# Mutating an antibody Fv against CutA

The starting design is an antibody Fv that sits across helices, strands and loops of the divalent-cation tolerance protein CutA, from a candidate bacterial phylum. All structures and binding effects described here come from computation, not experiment.

Target sequence: MDYISIYTTLPDEDIARKVAYKLVEERLVACVNFFPIKSVYRWKGNVEEDEEYAILMKSRRSIYHRVENRLKELHPYEVPAIVSYKIEDGLDKYLSWIEDETGGKDE

Starting design: VH: QVQLVQSGAEVKKPGSSVKVSCKAFGGPSIPHAYSWVRQAPGQGLEWMGRIISVLGLANYAQKFQGRVTLIADKSTNTAYMELSSLRSEDTAVYYCAGIFFLFKPQYKEIWGQGTMVTVSS VL: DIQMTQSPSSLSASVGDRVTITCRASQGISSRTAWYQQKPEKAPKSLIYANKNLSSGVPSRFSGSGSGTDFTLTISSLQPEDFATYYCQQKHGYGYTFGGGTKVEIK

This is the structural model for those sequences.
Amino acid sequence: MDYISIYTTLPDEDIARKVAYKLVEERLVACVNFFPIKSVYRWKGNVEEDEEYAILMKSRRSIYHRVENRLKELHPYEVPAIVSYKIEDGLDKYLSWIEDETGGKDE
Amino acid sequence: QVQLVQSGAEVKKPGSSVKVSCKAFGGPSIPHAYSWVRQAPGQGLEWMGRIISVLGLANYAQKFQGRVTLIADKSTNTAYMELSSLRSEDTAVYYCAGIFFLFKPQYKEIWGQGTMVTVSS
Amino acid sequence: DIQMTQSPSSLSASVGDRVTITCRASQGISSRTAWYQQKPEKAPKSLIYANKNLSSGVPSRFSGSGSGTDFTLTISSLQPEDFATYYCQQKHGYGYTFGGGTKVEIK
Repeated sequence: MDYISIYTTLPDEDIARKVAYKLVEERLVACVNFFPIKSVYRWKGNVEEDEEYAILMKSRRSIYHRVENRLKELHPYEVPAIVSYKIEDGLDKYLSWIEDETGGKDE
Repeated sequence: QVQLVQSGAEVKKPGSSVKVSCKAFGGPSIPHAYSWVRQAPGQGLEWMGRIISVLGLANYAQKFQGRVTLIADKSTNTAYMELSSLRSEDTAVYYCAGIFFLFKPQYKEIWGQGTMVTVSS
Repeated sequence: DIQMTQSPSSLSASVGDRVTITCRASQGISSRTAWYQQKPEKAPKSLIYANKNLSSGVPSRFSGSGSGTDFTLTISSLQPEDFATYYCQQKHGYGYTFGGGTKVEIK
């Protein structure tokens, strides 16, 4: 079983909370951490700075595309940043919990 | 180019409700969010609330909490603002503004033409 | 809700003048501020978003600046079409409040 963290950014806390609840309730992710961030990036030749909310989620690699598709449906941005990171190692009971909460034992 | 067209002027009695529509058309995508703003005659702009279209998630100004309801109907590309328990001080032009989140912070903001709501006995 | 105190409430100026309009937030806020132009019996027009970014089709004589609690709209050389009322708005917290407006009149 391969496990991943999935990361996206959202405009504010209320949106982040709403998206987080929907994904956990639908069992696409086991948990969501959401937190305020500052973003610095280049746009049309200028360095821009902004404030957003990030969400970081835990799930199984095998259902990544289901999570991505649902995020695209829920996301207010036309071109959202959605990326995943492989969980190289983790506490065994924690990883088993991710599998349980995403329905991995029923597959 | 996307345009926002609002419903026509209304005359209402105190204590009644009004529902203003804001329809989006003419572009490849619809607003990702709608903001509602009013302006009483001779006064400044007053923000009422915002709704995120895909989530149905609304936030309201404190002043309007409990009296205003925002709705976004993706099937008809139309947003609605309903204001209940109308008073004479609710006489104003009501604007919708559509917000497109392209790449943060790059977004477009398109305004409707405004809807006059007159509250008189 | 965060209050935005805009000054001056009105000013008189001649074509070619440099015009400065200020807004003060009741608490420190992010760069999520906007500036609007409104002419009589017309909907507001977006001028500046995210503090310093020009909206599409807005002339470069308009600029926005500021941070923390103090934000400024500058018109470097006033043109005949610039006689209007200007509003600031904060989009940092919920309750995206407007300033009281500044009417720019011909001297």

Numbering runs sequentially along each chain. Antibody residues are marked heavy or light, and all others belong to the target.

In CDR-H2, heavy Ile52, Val54, Leu55 and Leu57 cover a helical patch around target Ile15 and Leu74. CDR-H3 forms backbone hydrogen bonds with target Glu78 and Val79 and extends to Tyr41 and Trp43. The light chain meets mostly acidic residues, including target Asp14, Asp50 and Glu51. Each step mutates the parent, meaning the best design so far, and is compared with it.

## Step 1: heavy p.Arg50Lys / light p.Ser30Lys

Problem: How do two lysines fare beside acidic target residues?

Solution: Predicted binding is greatly reduced. In the parent, heavy Arg50 forms a salt bridge with target Asp12, and light Ser30 rests against Glu51. The variant cannot be placed reliably on the target, so its contacts offer no explanation, and neither mutation can be blamed alone. Both are dropped.

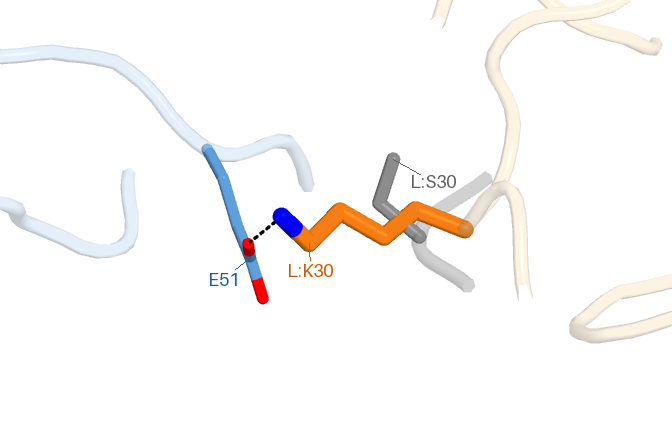
Light p.Ser30Lys near target Glu51, with the old side chain gray, the new one orange and the target blue. Each close-up shows one of several predicted models, with close polar atoms joined by dashes; the description keeps to bonds found in a majority of the models.

## Step 2: heavy p.Val54Ile

Problem: What does one more carbon do next to target Leu74?

Solution: The variant is inferior by the score and is set aside. Isoleucine touches Leu74 as valine does, but heavy His32 loses its contacts with target Pro76 and Glu78. The extra bulk may shift the neighbouring loop while gaining no new partner.

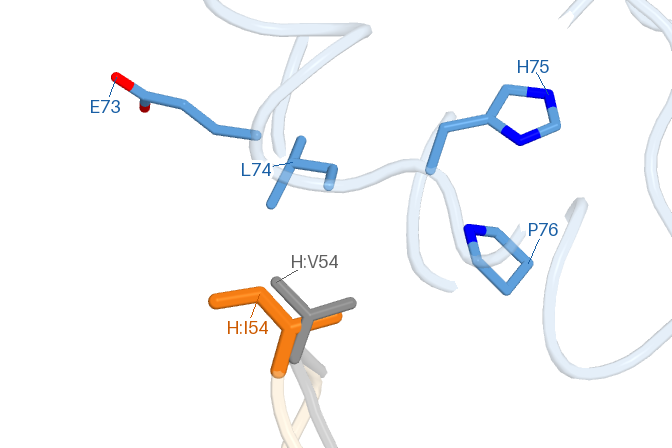
Heavy p.Val54Ile beside target Glu73, Leu74, His75 and Pro76.

## Step 3: heavy p.His32Ser / heavy p.Phe101Leu

Problem: What happens when two rings near target Pro76 give way to smaller side chains?

Solution: Predicted binding is greatly improved, and this becomes the parent. Heavy Ser32 gives up histidine's contacts with target Glu78 but stays against Pro76 and hydrogen-bonds to its backbone. Heavy Leu101 retains phenylalanine's contact with target Tyr77 and the backbone bond to Glu78. Heavy Tyr107 also replaces heavy Gln106 against target Trp43. Smaller residues may let the loops fit more closely, though the credit belongs to the pair.

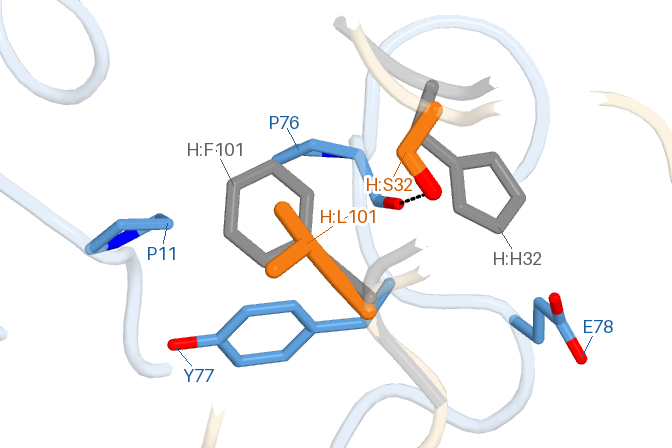
Heavy p.His32Ser / heavy p.Phe101Leu with target Pro11, Pro76, Tyr77 and Glu78.

## Step 4: light p.Tyr49Leu

Problem: Does it matter whether this framework residue can form a side-chain hydrogen bond?

Solution: Predicted binding is essentially unchanged, so the parent stays. Light Tyr49 hydrogen-bonds to target Trp43, whereas leucine makes no lasting contact. Heavy Gln106 picks up target Tyr41 and Trp43 as heavy Phe103 and Tyr107 respectively release them, a rearrangement that may offset the loss.

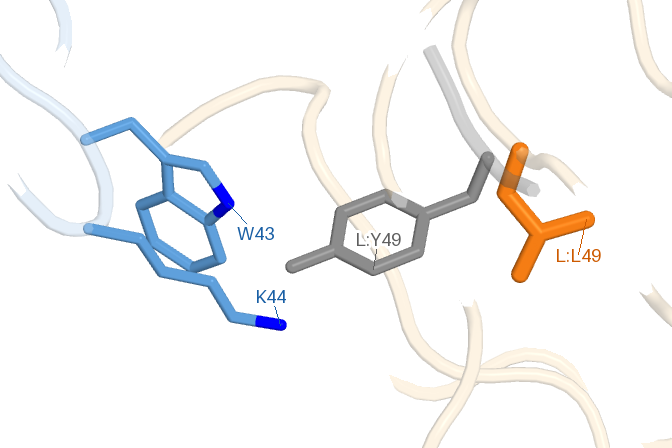
Light p.Tyr49Leu near target Trp43 and Lys44.

## Step 5: light p.His92Arg

Problem: What comes of placing a positive charge beside target Glu51?

Solution: By the score, the variant is inferior, and it is not kept. Arginine turns histidine's glancing contact with Glu51 into a salt bridge, while CDR-H3 contacts around target Tyr41 and Trp43 change hands. These contacts do not readily explain the decline, though a salt bridge need not repay the cost of stripping water from two charges.

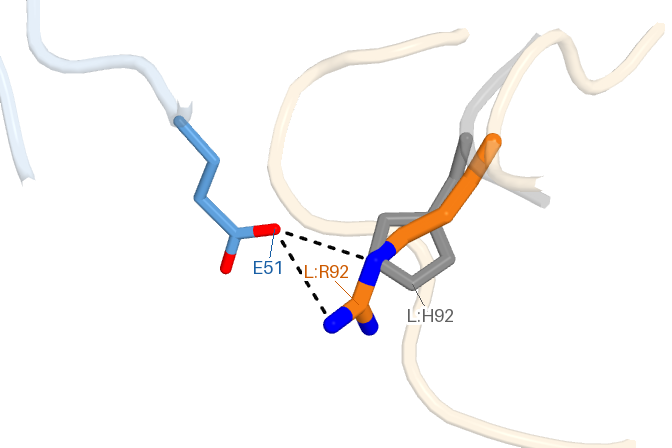
Light p.His92Arg beside target Glu51.

## Step 6: heavy p.Leu57Val / light p.Arg32Gly

Problem: How does the interface respond to trimming a residue in each chain?

Solution: Predicted binding is sharply reduced, and the pair is discarded. Heavy Val57 touches target Lys18 instead of Asp14 and Ile15. Light Gly32 loses arginine's salt bridge to target Asp50 and its hydrogen bonds to the backbone of Pro11 and Glu51. Losing that network is a plausible cause, but the two effects are not separated.

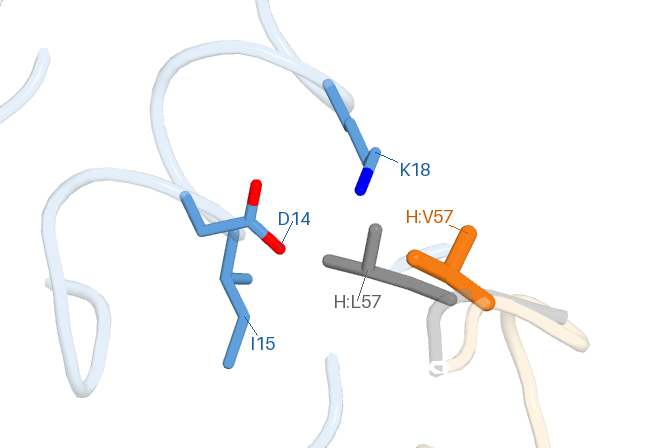
Heavy p.Leu57Val with target Asp14, Ile15 and Lys18.

## Step 7: heavy p.Ser29Arg

Problem: What does an arginine in CDR-H1 do near target Glu78?

Solution: The variant is about level by the score and is not adopted. Serine only grazes Glu78, while arginine lies against it and forms a salt bridge. Competition from water and the cost of ordering a flexible side chain may cancel the attraction.

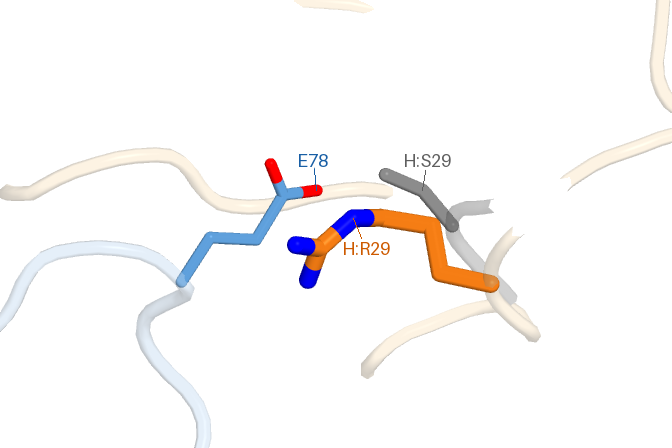
Heavy p.Ser29Arg beside target Glu78.

## Step 8: light p.Tyr94Ser

Problem: How does a short hydroxyl side chain compare with an aromatic one in CDR-L3?

Solution: Serine is superior by the score and is carried forward. Although light Tyr94 touches the target in the starting design, it has no stable contact in this parent. Serine hydrogen-bonds to target Asp14, and light Arg32 settles against Pro11. The shorter side chain probably positions its hydroxyl better for the aspartate.

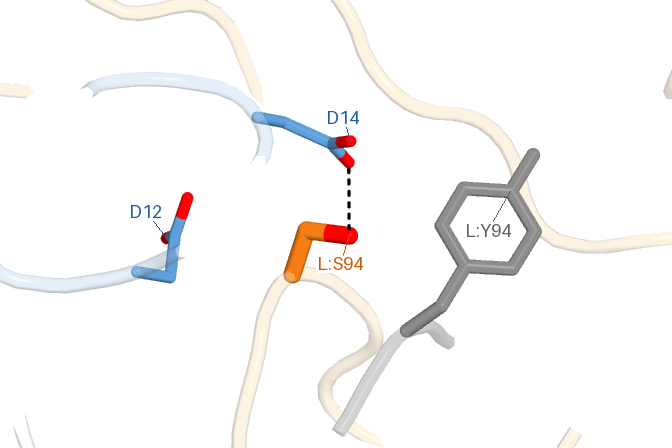
Light p.Tyr94Ser near target Asp12 and Asp14, with the old binder overlaid on the new pose.

## Step 9: heavy p.Leu101Asn / light p.Ser31Ala

Problem: What follows from adding an amide to CDR-H3 and removing a hydroxyl from CDR-L1?

Solution: The result is far inferior by the score, and the parent stands. Heavy Asn101 still bonds to the backbone of target Glu78 but lacks leucine's nonpolar contacts with Pro76 and Tyr77. Heavy Leu102 loses its backbone pairing with target Glu78 and Val79, and light Ala31 cannot make serine's bond to the Glu49 backbone. A loosened CDR-H3 may explain the drop, though either mutation could contribute.

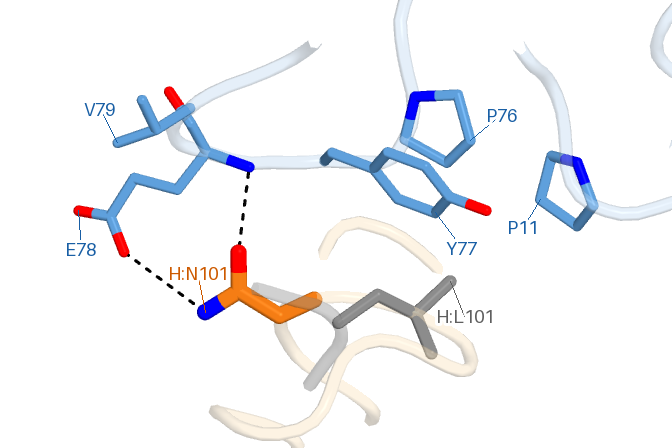
Heavy p.Leu101Asn with target Pro11 and Pro76 through Val79.

## Step 10: heavy p.Tyr107Ala

Problem: How much does this CDR-H3 ring contribute?

Solution: Removing it leaves predicted binding roughly unchanged, and tyrosine stays. Alanine still touches target Trp43 but loses Glu78. Some light-chain contacts also lapse, while new hydrogen bonds may compensate: heavy Ser29 to target Glu78, light Ser30 to Glu51 and light Tyr49 to Glu48.

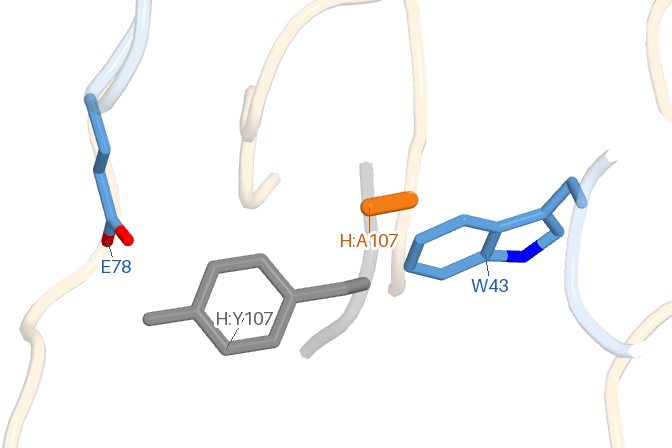
Heavy p.Tyr107Ala near target Trp43 and Glu78.

## Step 11: heavy p.Val54Lys

Problem: How does a long, charged side chain fare beside target Leu74?

Solution: Predicted binding is improved, and lysine joins the parent. It preserves valine's contact with Leu74 and adds hydrogen bonds to the backbone of target Lys72 and His75. A helix ends here, and the exposed carbonyl oxygens typical of such an end probably suit lysine's ammonium group.

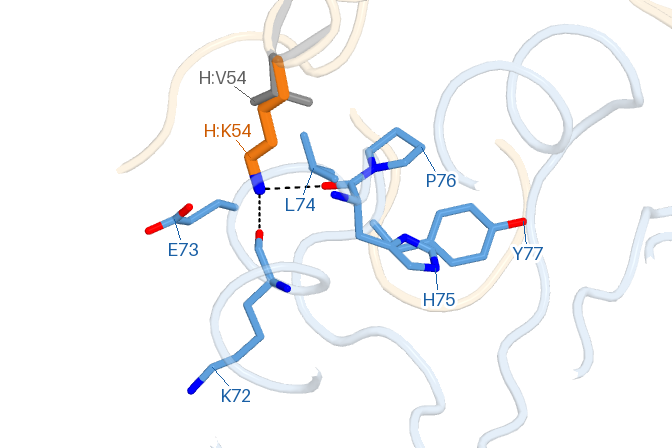
Heavy p.Val54Lys with target Lys72 through Tyr77.

## Step 12: heavy p.Lys104Ser

Problem: What happens when a long side chain in the middle of CDR-H3 is shortened?

Solution: Predicted binding is much reduced, so lysine is retained. In the parent it lies against target Tyr41 and Trp43, while serine instead meets Thr9, Tyr77, Val79 and Pro80. Heavy Leu102, Phe103 and Tyr107 all lose target Trp43, although heavy Gln106 gains it. The loop appears to reseat itself, with new contacts that fail to replace its hold on the aromatic patch.

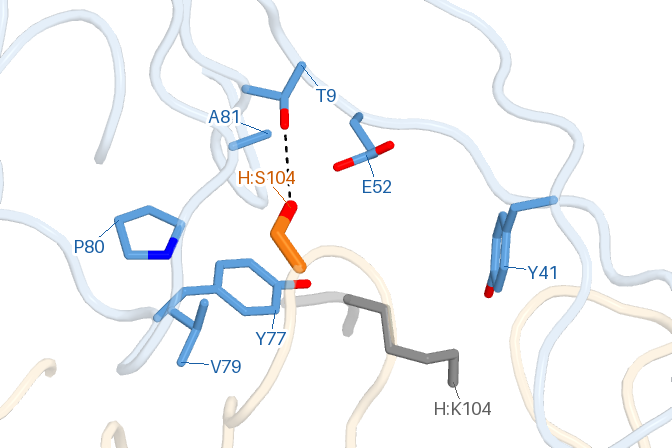
Heavy p.Lys104Ser with target residues including Thr9, Tyr41, Tyr77, Val79 and Pro80.

## Step 13: light p.Gly93Trp

Problem: What does a large ring do in place of a CDR-L3 glycine?

Solution: Tryptophan is inferior by the score and is left out. Glycine scarcely reaches target Asp12, while tryptophan covers Asp12 and Asp14. However, light Ser94 loses its hydrogen bond to Asp14, and light Arg32 fits less closely against target Pro11 and Asp50. The ring seems to crowd out better partners for this acidic surface.

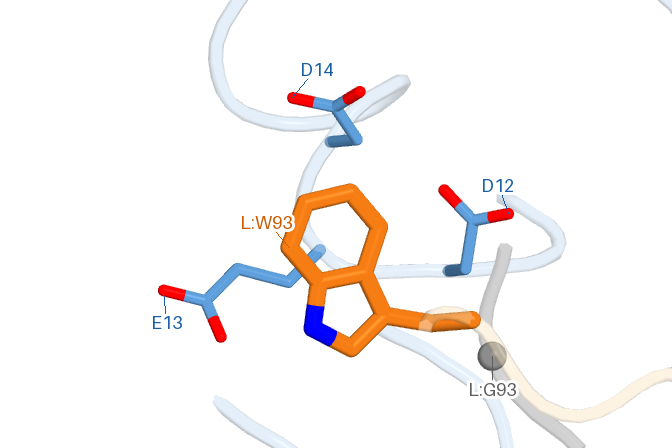
Light p.Gly93Trp beside target Asp12, Glu13 and Asp14.

## Step 14: heavy p.Phe100Arg / heavy p.Gln106His

Problem: How do a new charge and an imidazole ring affect CDR-H3?

Solution: The score hardly separates variant from parent, and neither mutation is kept. Heavy Arg100 forms a salt bridge with target Glu78, which phenylalanine only brushes. Heavy His106 hydrogen-bonds to target Tyr41 and Trp43, where glutamine has no persistent contact. These gains may be cancelled as heavy Leu102 and Tyr107 leave Trp43 and the latter loses its bond to Glu78.

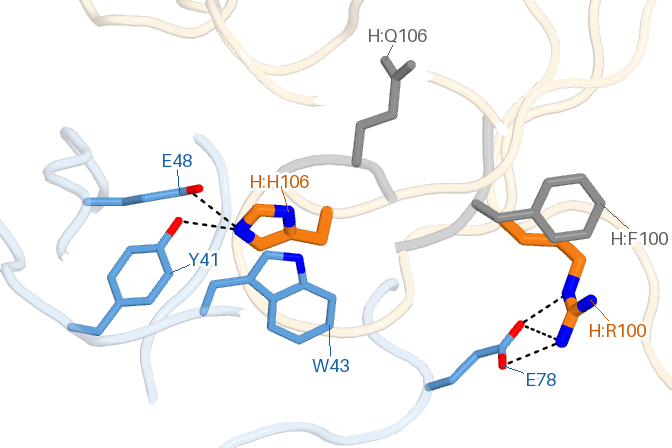
Heavy p.Phe100Arg / heavy p.Gln106His with target Tyr41, Trp43, Glu48 and Glu78.

## Step 15: light p.Asn53His

Problem: How does histidine compare with asparagine beside target Glu48?

Solution: Predicted binding is about unchanged, and asparagine remains. Both hydrogen-bond to Glu48, which suggests that either fills the role. Histidine also touches target Trp43, and heavy Lys104 gains a salt bridge to Asp50, without evident benefit.

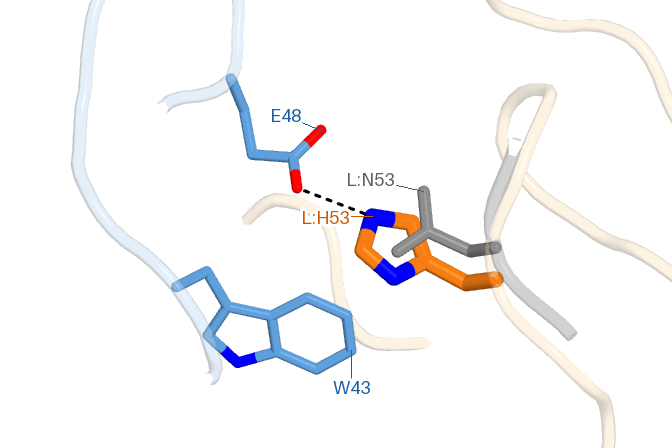
Light p.Asn53His near target Trp43 and Glu48.

## Step 16: heavy p.Lys54Leu

Problem: What does a purely nonpolar side chain do at this helix end?

Solution: Leucine is far inferior by the score, so lysine stays. The hydrogen bonds to the backbone of target Lys72 and His75 vanish, and leucine only skims Glu73, Leu74 and His75. Together with valine and isoleucine, this suggests that the site rewards reach and a polar tip over hydrophobic bulk.

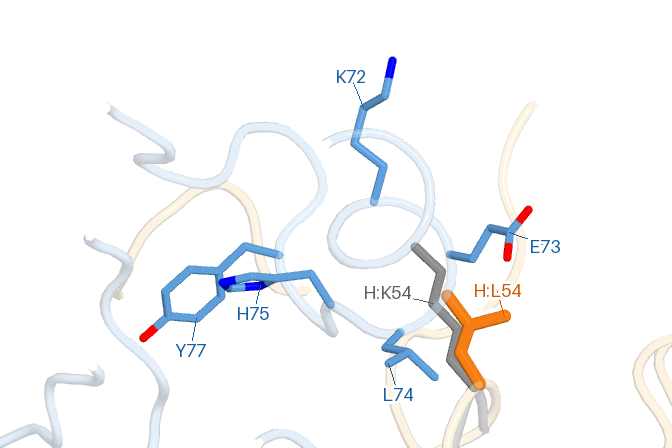
Heavy p.Lys54Leu with target Lys72 through His75 and Tyr77.

## Step 17: heavy p.Gly56Asp / heavy p.Gln106His

Problem: What happens when heavy His106 is paired with an aspartate in CDR-H2?

Solution: Predicted binding is effectively unchanged, and the parent is retained. Neither original residue has a consistent target partner. Heavy Asp56 just reaches target Lys18, while heavy His106 again bonds to Tyr41 and Trp43. Heavy Lys104 gains a bond to target Ser39, but heavy Tyr107 loses Trp43 and Glu78, so the pair seems mainly to trade contacts.

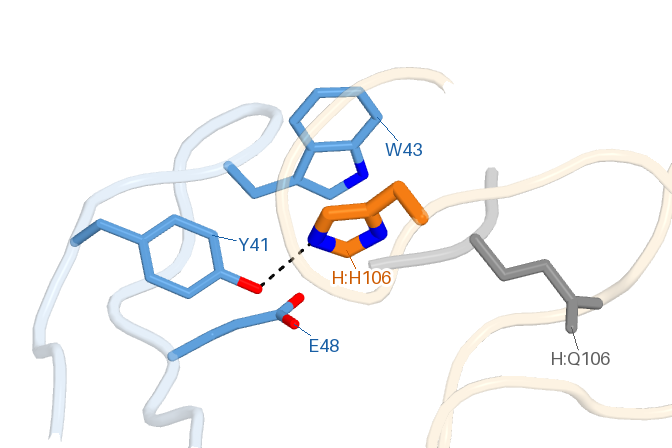
Heavy p.Gln106His with target Tyr41, Trp43 and Glu48.

## The resulting design

The best design carries heavy p.His32Ser / heavy p.Val54Lys / heavy p.Phe101Leu / light p.Tyr94Ser. It is far superior to the start by the score, and its interface is predicted with confidence.

Final design: VH: QVQLVQSGAEVKKPGSSVKVSCKAFGGPSIPSAYSWVRQAPGQGLEWMGRIISKLGLANYAQKFQGRVTLIADKSTNTAYMELSSLRSEDTAVYYCAGIFLLFKPQYKEIWGQGTMVTVSS VL: DIQMTQSPSSLSASVGDRVTITCRASQGISSRTAWYQQKPEKAPKSLIYANKNLSSGVPSRFSGSGSGTDFTLTISSLQPEDFATYYCQQKHGSGYTFGGGTKVEIK

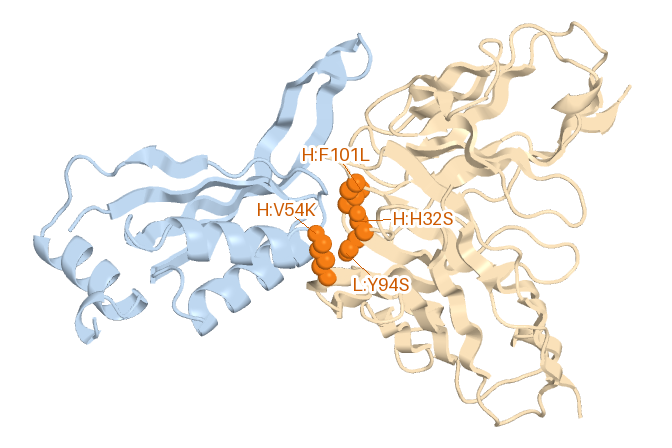
The whole final complex, with the target pale blue, the binder pale orange and side chains that differ from the start as orange spheres.

## What this target wants from a binder

The predictions favor a CDR-H3 that pairs its backbone with target Glu78 and Val79 through heavy Leu101 and Leu102, while heavy Phe103 and a long heavy Lys104 lie against target Trp43. Near target Pro76, they prefer the combination of a small polar residue at heavy position 32 and a medium-sized nonpolar one at heavy position 101.

On the helices, nonpolar heavy Ile52, Leu55 and Leu57 supply the modelled packing, while heavy position 54 does best with a long hydrogen-bond donor. The acidic surface is met by well-placed polar groups: heavy Arg50 at target Asp12, light Arg32 at Asp50 and a small light Ser94 at Asp14. Both arginines are replaced only in double mutations, so their individual importance remains an inference.

The predictions argue against nonpolar residues at heavy position 54, serine at heavy position 104, large rings at light positions 93 and 94, and changes that loosen the CDR-H3 backbone pairing. Extra salt bridges to target Glu51 or Glu78 bring no computed gain here. What the favored changes share is a new hydrogen bond, to the target backbone or to Asp14, with the main existing contacts left in place.